Fitting a minibinder to a PTS sugar transporter subunit IIA

A lysine stands among nonpolar side chains on a helix of the target, PTS sugar transporter subunit IIA from Selenomonadaceae. A 63-residue minibinder lays its second helix across this patch, while its first helix reaches a neighbouring loop.

The target sequence: MKMIFVANEHLATALQESLAGYFDRPDTAAVDFCYPDHEAGTRRLAKILSEALDRNPAENFLILADTFGSTAYNETSLLLSRTGLSGRAVVVTGMNLPMAIKYYGLKDAVSLGYLHELQEDAAKESYAG

The starting binder: SFPKRLRDEMPRYLADQNDEFLAENPGASGEEIRELHRGLADALDEFLAMSVAEHAEFLRERQ

Backbone model:
């Protein structure tokens, strides 16, 4: 599946570069949603999704987002809904380098459904304390 | 370098294990596939916790 970083300002590119310090030239994309032109971020994400589907019409998406409710998160969620891709994507919030390493390691070895369940279980544990 | 090459091999190994299981078990249930994926996730966690020498030994045993 295609792994994509989305975040406000420059955090998505920064995390993508950090992951490239761990893996050799990891196959990812990054979208920075920079104030005041958030639509540029949305257009870039739409292009990345469209190009991935042109290469593989059955492609699924693993999207790591900075924080729940951020502009990047909200614009990504809206775009997935408008394009009918919500069932073919998992959006994981609170992204960091250990998370990026783990998800990159698993993305081609497990199903989208497994990643969805893994994300839900992690969210419950974060709020249980 | 050697550490990065070893790191890159682990995701491919896990993907190959999943592909091999599905090819050998076309009638596998959803529960069996979920158990496989949990095992692959656990193997990745073990790999990430190991030293470089242990990573090399781990990969040899899986061949």
């Amino acid at each position: 599946m295609k792994m994509i970083f989305v975040a406000n300002e420059h955090l998505a590119t920064a995390l993508q570069e950090s992951l490239a310090g761990y893996f050799d030239r990891p196959d990812t994309a990054a979208v920075d949603f920079c104030y005041p032109d958030h639509e540029a971020g949305t257009r870039r994400l739409a292009k990345i999704l469209s190009e991935a589907l042109d290469r593989n019409p059955a492609e699924n998406f693993l999207i790591l987002a900075d924080t729940f409710g951020s502009t990047a998160y909200n614009e990504t969620s809206l775009l997935l809904s408008r394009t009918g891709l919500s069932g073919r994507a998992v959006v994981v919030t609170g992204m960091n380098l250990p998370m990026a390493i783990k998800y990159y390691g698993l993305k081609d070895a497990v199903s989208l459904g497994y990643l969805h369940e893994l994300q839900e279980d992690a969210a419950k544990e974060s709020y249980a304390g | 370098s050697f550490p990065k090459r070893l790191r890159d091999e682990m995701p491919r190994y896990l993907a190959d294990q999943n592909d091999e299981f599905l090819a050998e078990n076309p009638g596998a249930s959803g529960e069996e596939i979920r158990e496989l994926h949990r095992g692959l996730a656990d193997a990745l966690d073990e790999f990430l916790a190991m030293s470089v020498a242990e990573h090399a030994e781990f990969l040899r045993e899986r061949q």

Every outcome here is computed from the interface of a predicted structure, and nothing is measured. Each design makes one mutation in the incumbent, the best binder so far.

What does H37Y do on the second helix, where histidine lies against the target's V110, S111 and Y114 and hydrogen-bonds to the S111 backbone? The predicted effect is strongly negative. The model cannot place this binder with confidence, so there are no new contacts to read. Tyrosine may be too large for the space histidine fills.

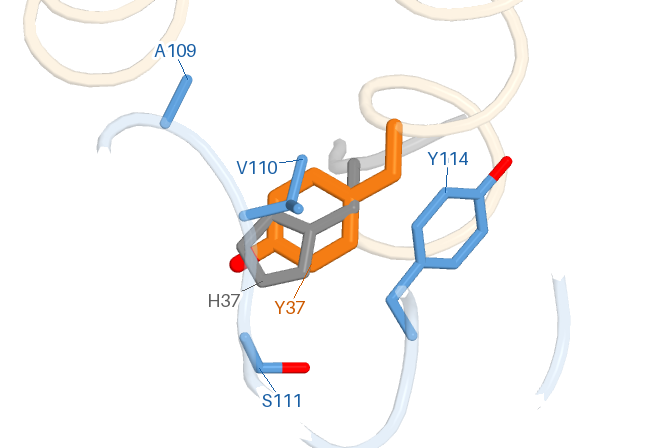
H37Y, with the old side chain gray, the new one orange, and target residues A109, V110, S111 and Y114 blue. The close-ups each come from a single predicted structure, whose polar contacts are dashed; a bond that most other predictions lack is treated as absent in the text.

How does A41E fare, replacing a second-helix alanine that touches the target's L106 and Y114? It scores above the starting binder and becomes the incumbent. Glutamate keeps those contacts, reaches target L118, forms a salt bridge with K102 and hydrogen-bonds to Y114. Its carbon stem probably suits the nonpolar surface while its charged tip finds polar partners.

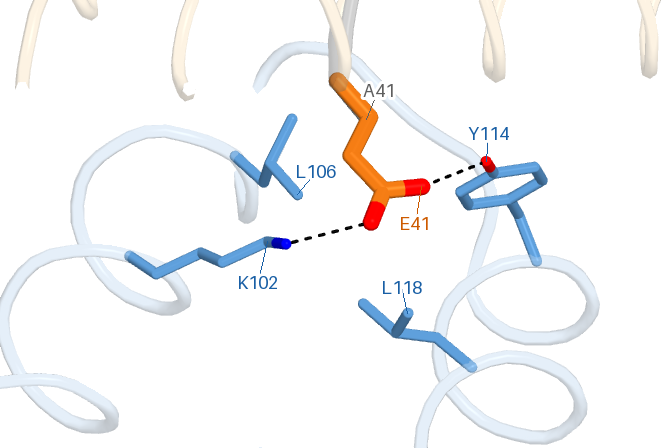
A41E beside target residues K102, L106, Y114 and L118.

On the first helix, D8 hydrogen-bonds to the backbone of target D24 but sits near its negative charge. What follows from D8Y? The design is less likely to bind, by the model, and is dropped. Tyrosine rests against target F23 and D24 without the hydrogen bond, and binder K4 loses its bond to target A20. These losses may outweigh any relief from repulsion.

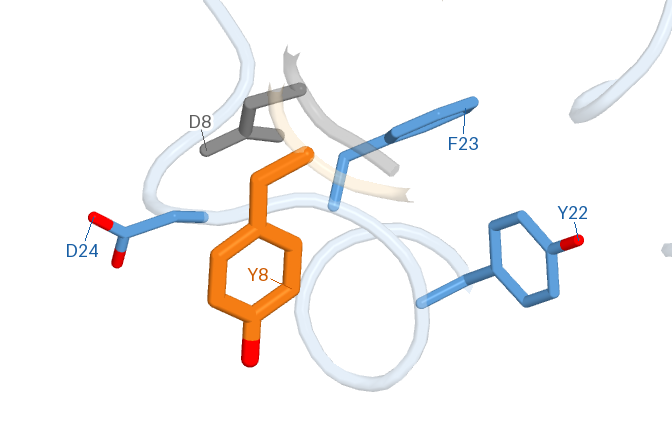
D8Y with the target's Y22, F23 and D24.

What about N18Q, which lengthens a first-helix side chain touching target A109? It scores below the incumbent. Glutamine adds a hydrogen bond to the target's D108 backbone, but binder R7 loses its bond to target Y22, and binder K4 leaves target D24. The longer amide may shift the helix at the expense of its other end.

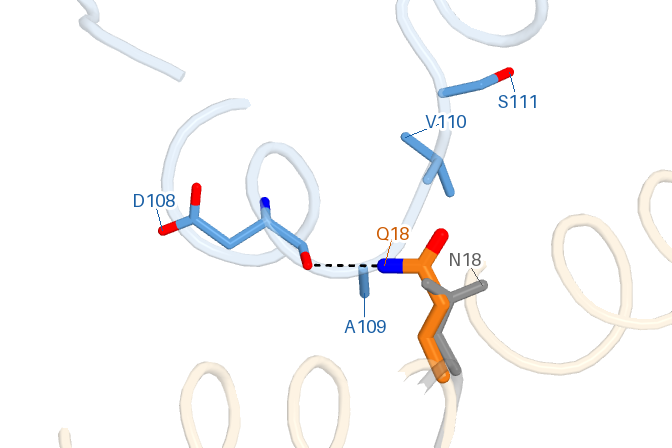
N18Q near target residues D108, A109, V110 and S111.

What happens with D8S, a smaller replacement for the aspartate bonded to target D24? The predicted effect is positive, and the mutation joins A41E in the incumbent. Serine keeps the backbone hydrogen bond, while binder K4, R5 and P11 gain contacts with target Y22, D24 and Y104, respectively. Removing the charge while preserving the bond probably sets serine apart from tyrosine.

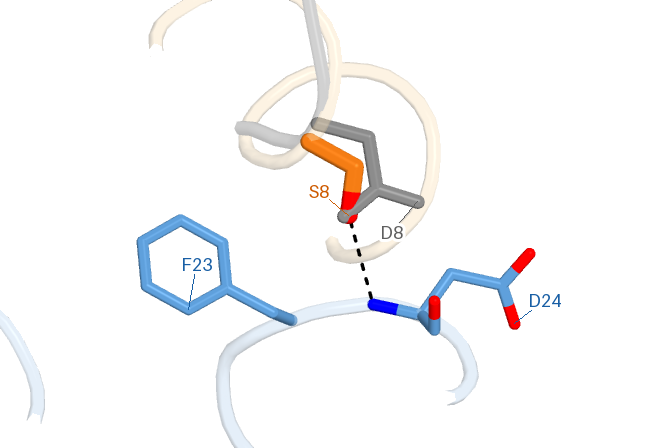
D8S next to the target's F23 and D24.

And if S8H swaps that serine, which bonds to the target's D24 backbone, for a ring? The design scores level with the incumbent, so serine stays. Histidine retains the bond, touches target F23 and hydrogen-bonds to Y104, without evident benefit. The position seems to accept a larger, mostly neutral side chain provided the backbone bond survives.

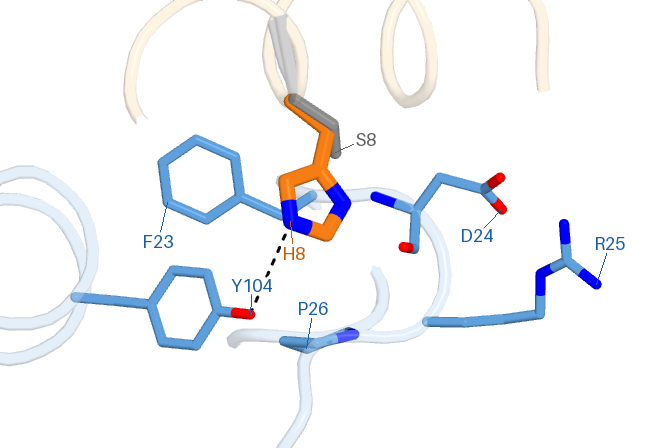
S8H among target residues F23, D24, R25, P26 and Y104.

Binder E41 pairs with target K102, hydrogen-bonds to Y114 and touches L106. Where does E41Y land? It scores far below the incumbent. Tyrosine contacts target L106 and L118 and hydrogen-bonds to K102, but the salt bridge and the Y114 interactions are gone. A bulky neutral ring apparently cannot stand in for the carboxylate.

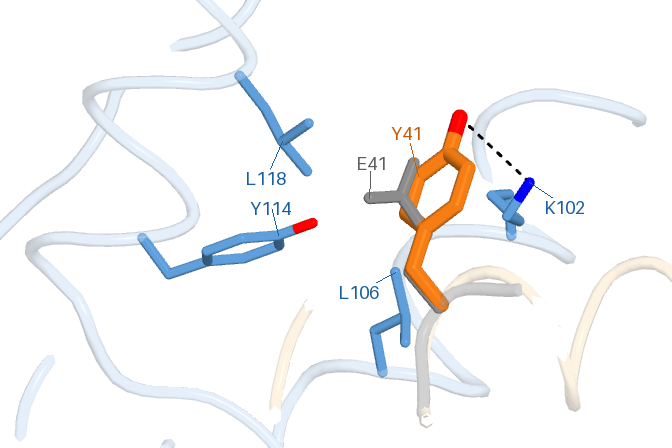
E41Y with target K102, L106, Y114 and L118.

What comes of L40M, where a second-helix leucine rests on target A109? By the model, binding becomes much less likely. Methionine still touches A109 and new contacts appear elsewhere, but binder K4 loses its hold on target A20, G21 and Y22. Branched leucine may seat the helices better, though the local contacts do not explain so large a drop.

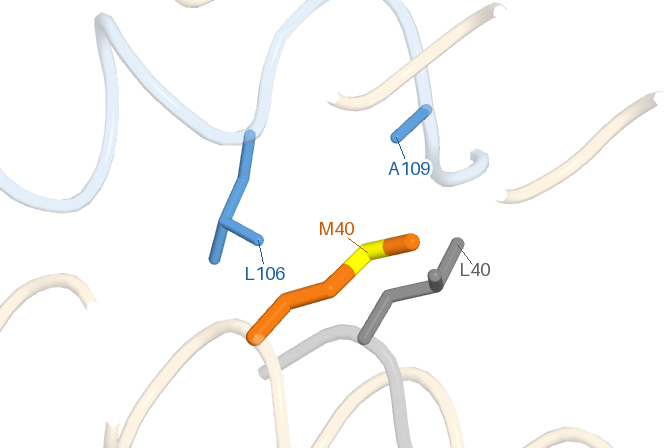
L40M beside the target's L106 and A109.

Does N18K, putting a positive charge where asparagine meets target A109, make a difference? The predicted effect is neutral, and asparagine remains. Lysine keeps the same contact and forms no salt bridge with nearby target D108. Unlike glutamine, it leaves the other contacts undisturbed, which may be why it is tolerated.

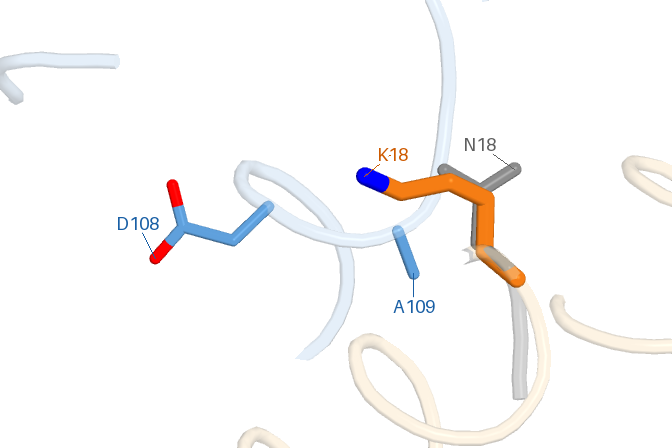
N18K near target D108 and A109.

R38, on the binder's second helix, only grazes target Y114. What does reversing its charge with R38E bring? The design is about as likely to bind, by the model, and is not adopted. Glutamate sits more fully against Y114, but charge seems to matter little at this peripheral position.

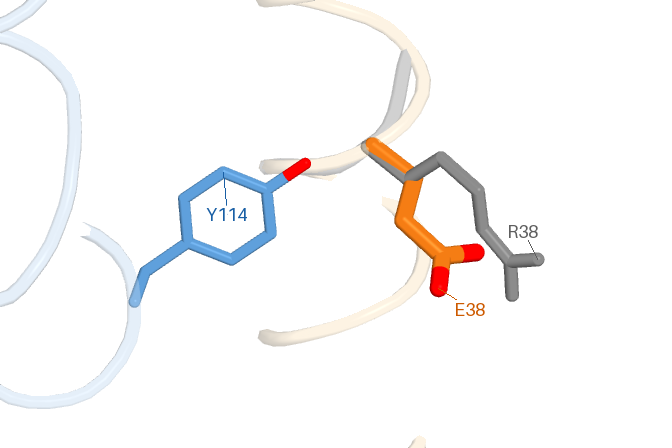
R38E alongside the target's Y114.

On the first helix, R7 lies against target Y22 and F23 and hydrogen-bonds to the Y22 backbone. How does R7V compare? Its predicted effect is large and negative. Valine touches both aromatic residues but cannot supply the bond, and binder K4 and R5 lose contact with target D24. Arginine probably anchors this end of the helix.

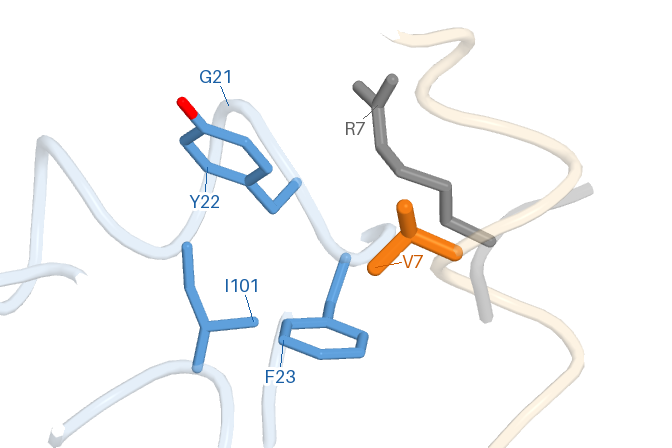
R7V with target residues G21, Y22, F23 and I101.

What is the effect of R5N, at a first-helix arginine that leans on target D24? The design scores below the incumbent. Asparagine hardly reaches D24, and binder P11 parts from target Y104. A long, positive side chain plausibly suits the acidic neighbour better, even without a salt bridge.

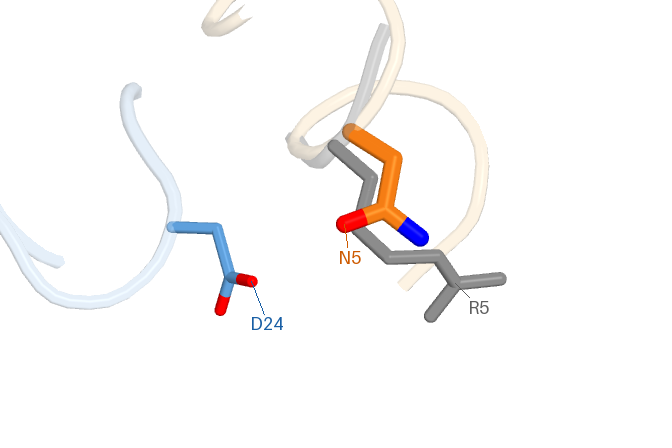
R5N next to target D24.

Binder L48, on the second helix, nestles against the target's Y22, I101 and K102. What does the model make of L48Y? It finds the design far less likely to bind. Of those partners, tyrosine keeps only I101, suggesting that its long, rigid ring cannot settle into a space that fits leucine.

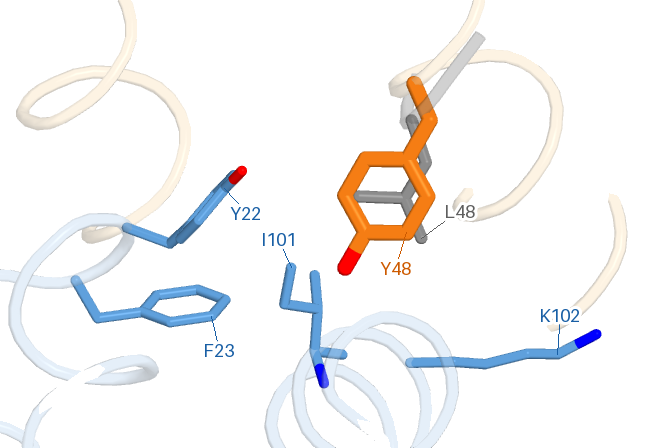
L48Y among the target's Y22, F23, I101 and K102.

What if R7P replaces the arginine that bonds to target Y22 and touches F23? This design scores far below the incumbent. Proline merely brushes F23, and binder L48 also loses target Y22. The missing hydrogen bond is a likely cause, perhaps compounded by proline's tendency to distort a helix.

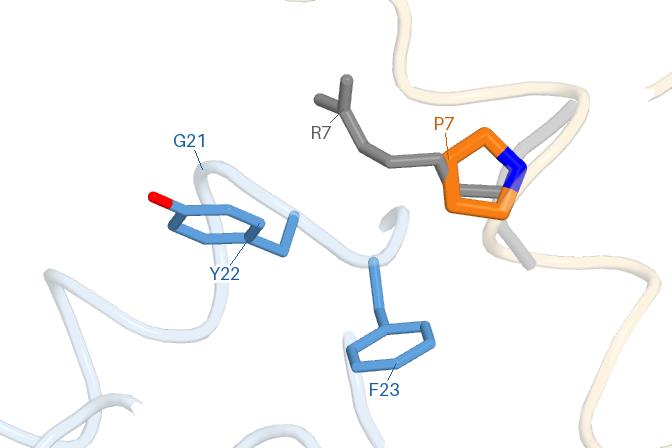
R7P beside target G21, Y22 and F23.

How does R7I do, offering isoleucine in place of that same arginine against target Y22 and F23? The predicted effect is sharply negative. Isoleucine contacts both and reaches target I101, yet the Y22 bond is absent, as is the bond from binder K4 to target A20. Taken with valine and proline, this suggests that nonpolar contact cannot replace arginine's polar tip.

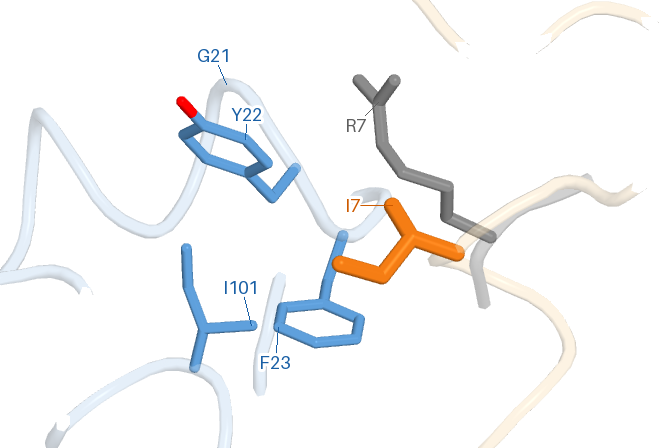
R7I with the target's G21, Y22, F23 and I101.

R34, on the binder's second helix, forms a salt bridge with target E117. What follows when R34A trims it? The prediction is essentially unchanged, and the incumbent keeps arginine. Alanine loses the bridge and only skims target Y114. The pair may be exposed to water, where opposite charges often contribute little.

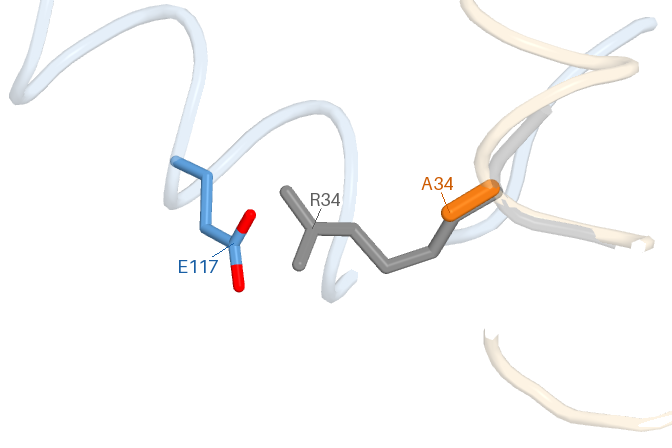
R34A near target residue E117.

K4, on the first helix, hydrogen-bonds to the target's A20 backbone and runs along G21 through D24. Where does K4N leave the design? It scores about even with the incumbent, and lysine stays. Asparagine bonds to the backbones of target A20 and G21, and its own backbone bonds to that of D24. Either polar side chain seems able to hold this stretch.

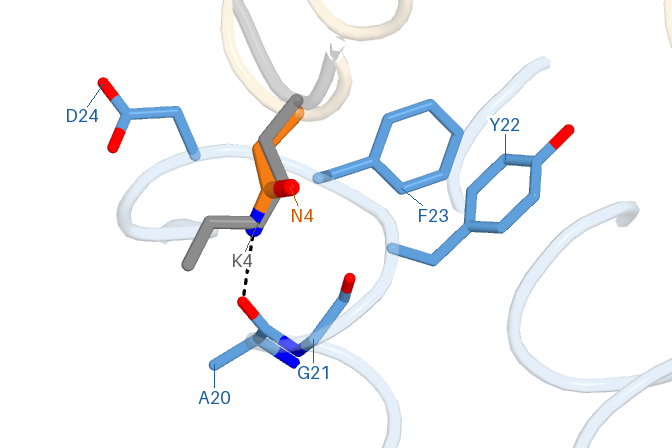
K4N along target residues A20, G21, Y22, F23 and D24.

The best design overall carries A41E and D8S. It scores far above the starting binder, and its interface is predicted with confidence.

Its sequence: SFPKRLRSEMPRYLADQNDEFLAENPGASGEEIRELHRGLEDALDEFLAMSVAEHAEFLRERQ

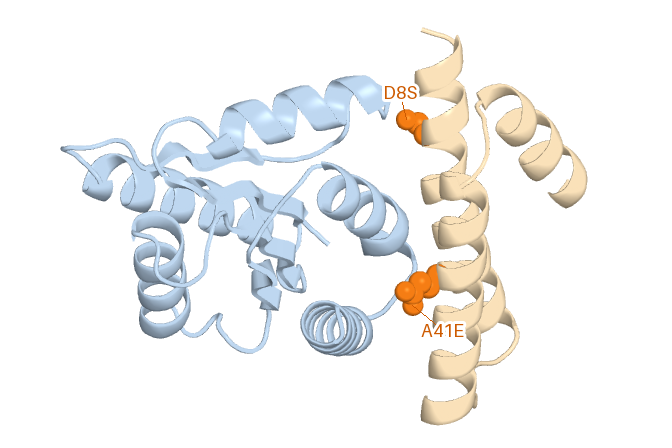
The whole final complex, with the target pale blue, the binder pale orange, and the side chains changed by D8S and A41E as orange spheres.

What, then, does this target want from a binder? On the second helix, the predictions favor glutamate at position 41, linking target K102 and Y114, along with histidine at 37 and leucines at 40 and 48. Binder L44 and D45 also meet target K102, though neither is varied. On the first helix, they favor arginine at 7 for its bond to the target's Y22 backbone, arginine at 5 beside target D24, and serine or histidine at 8, bonding to the D24 backbone without a negative charge.

The model tolerates binder asparagine at 4, lysine at 18, alanine at 34 and glutamate at 38. It disfavors tyrosine at 8, 37, 41 and 48, methionine at 40, glutamine at 18, asparagine at 5, and valine, isoleucine or proline at 7. Overall, the predictions favor matching the target's charges at K102 and D24 while preserving the first helix's hydrogen bonds to the target backbone from A20 to D24.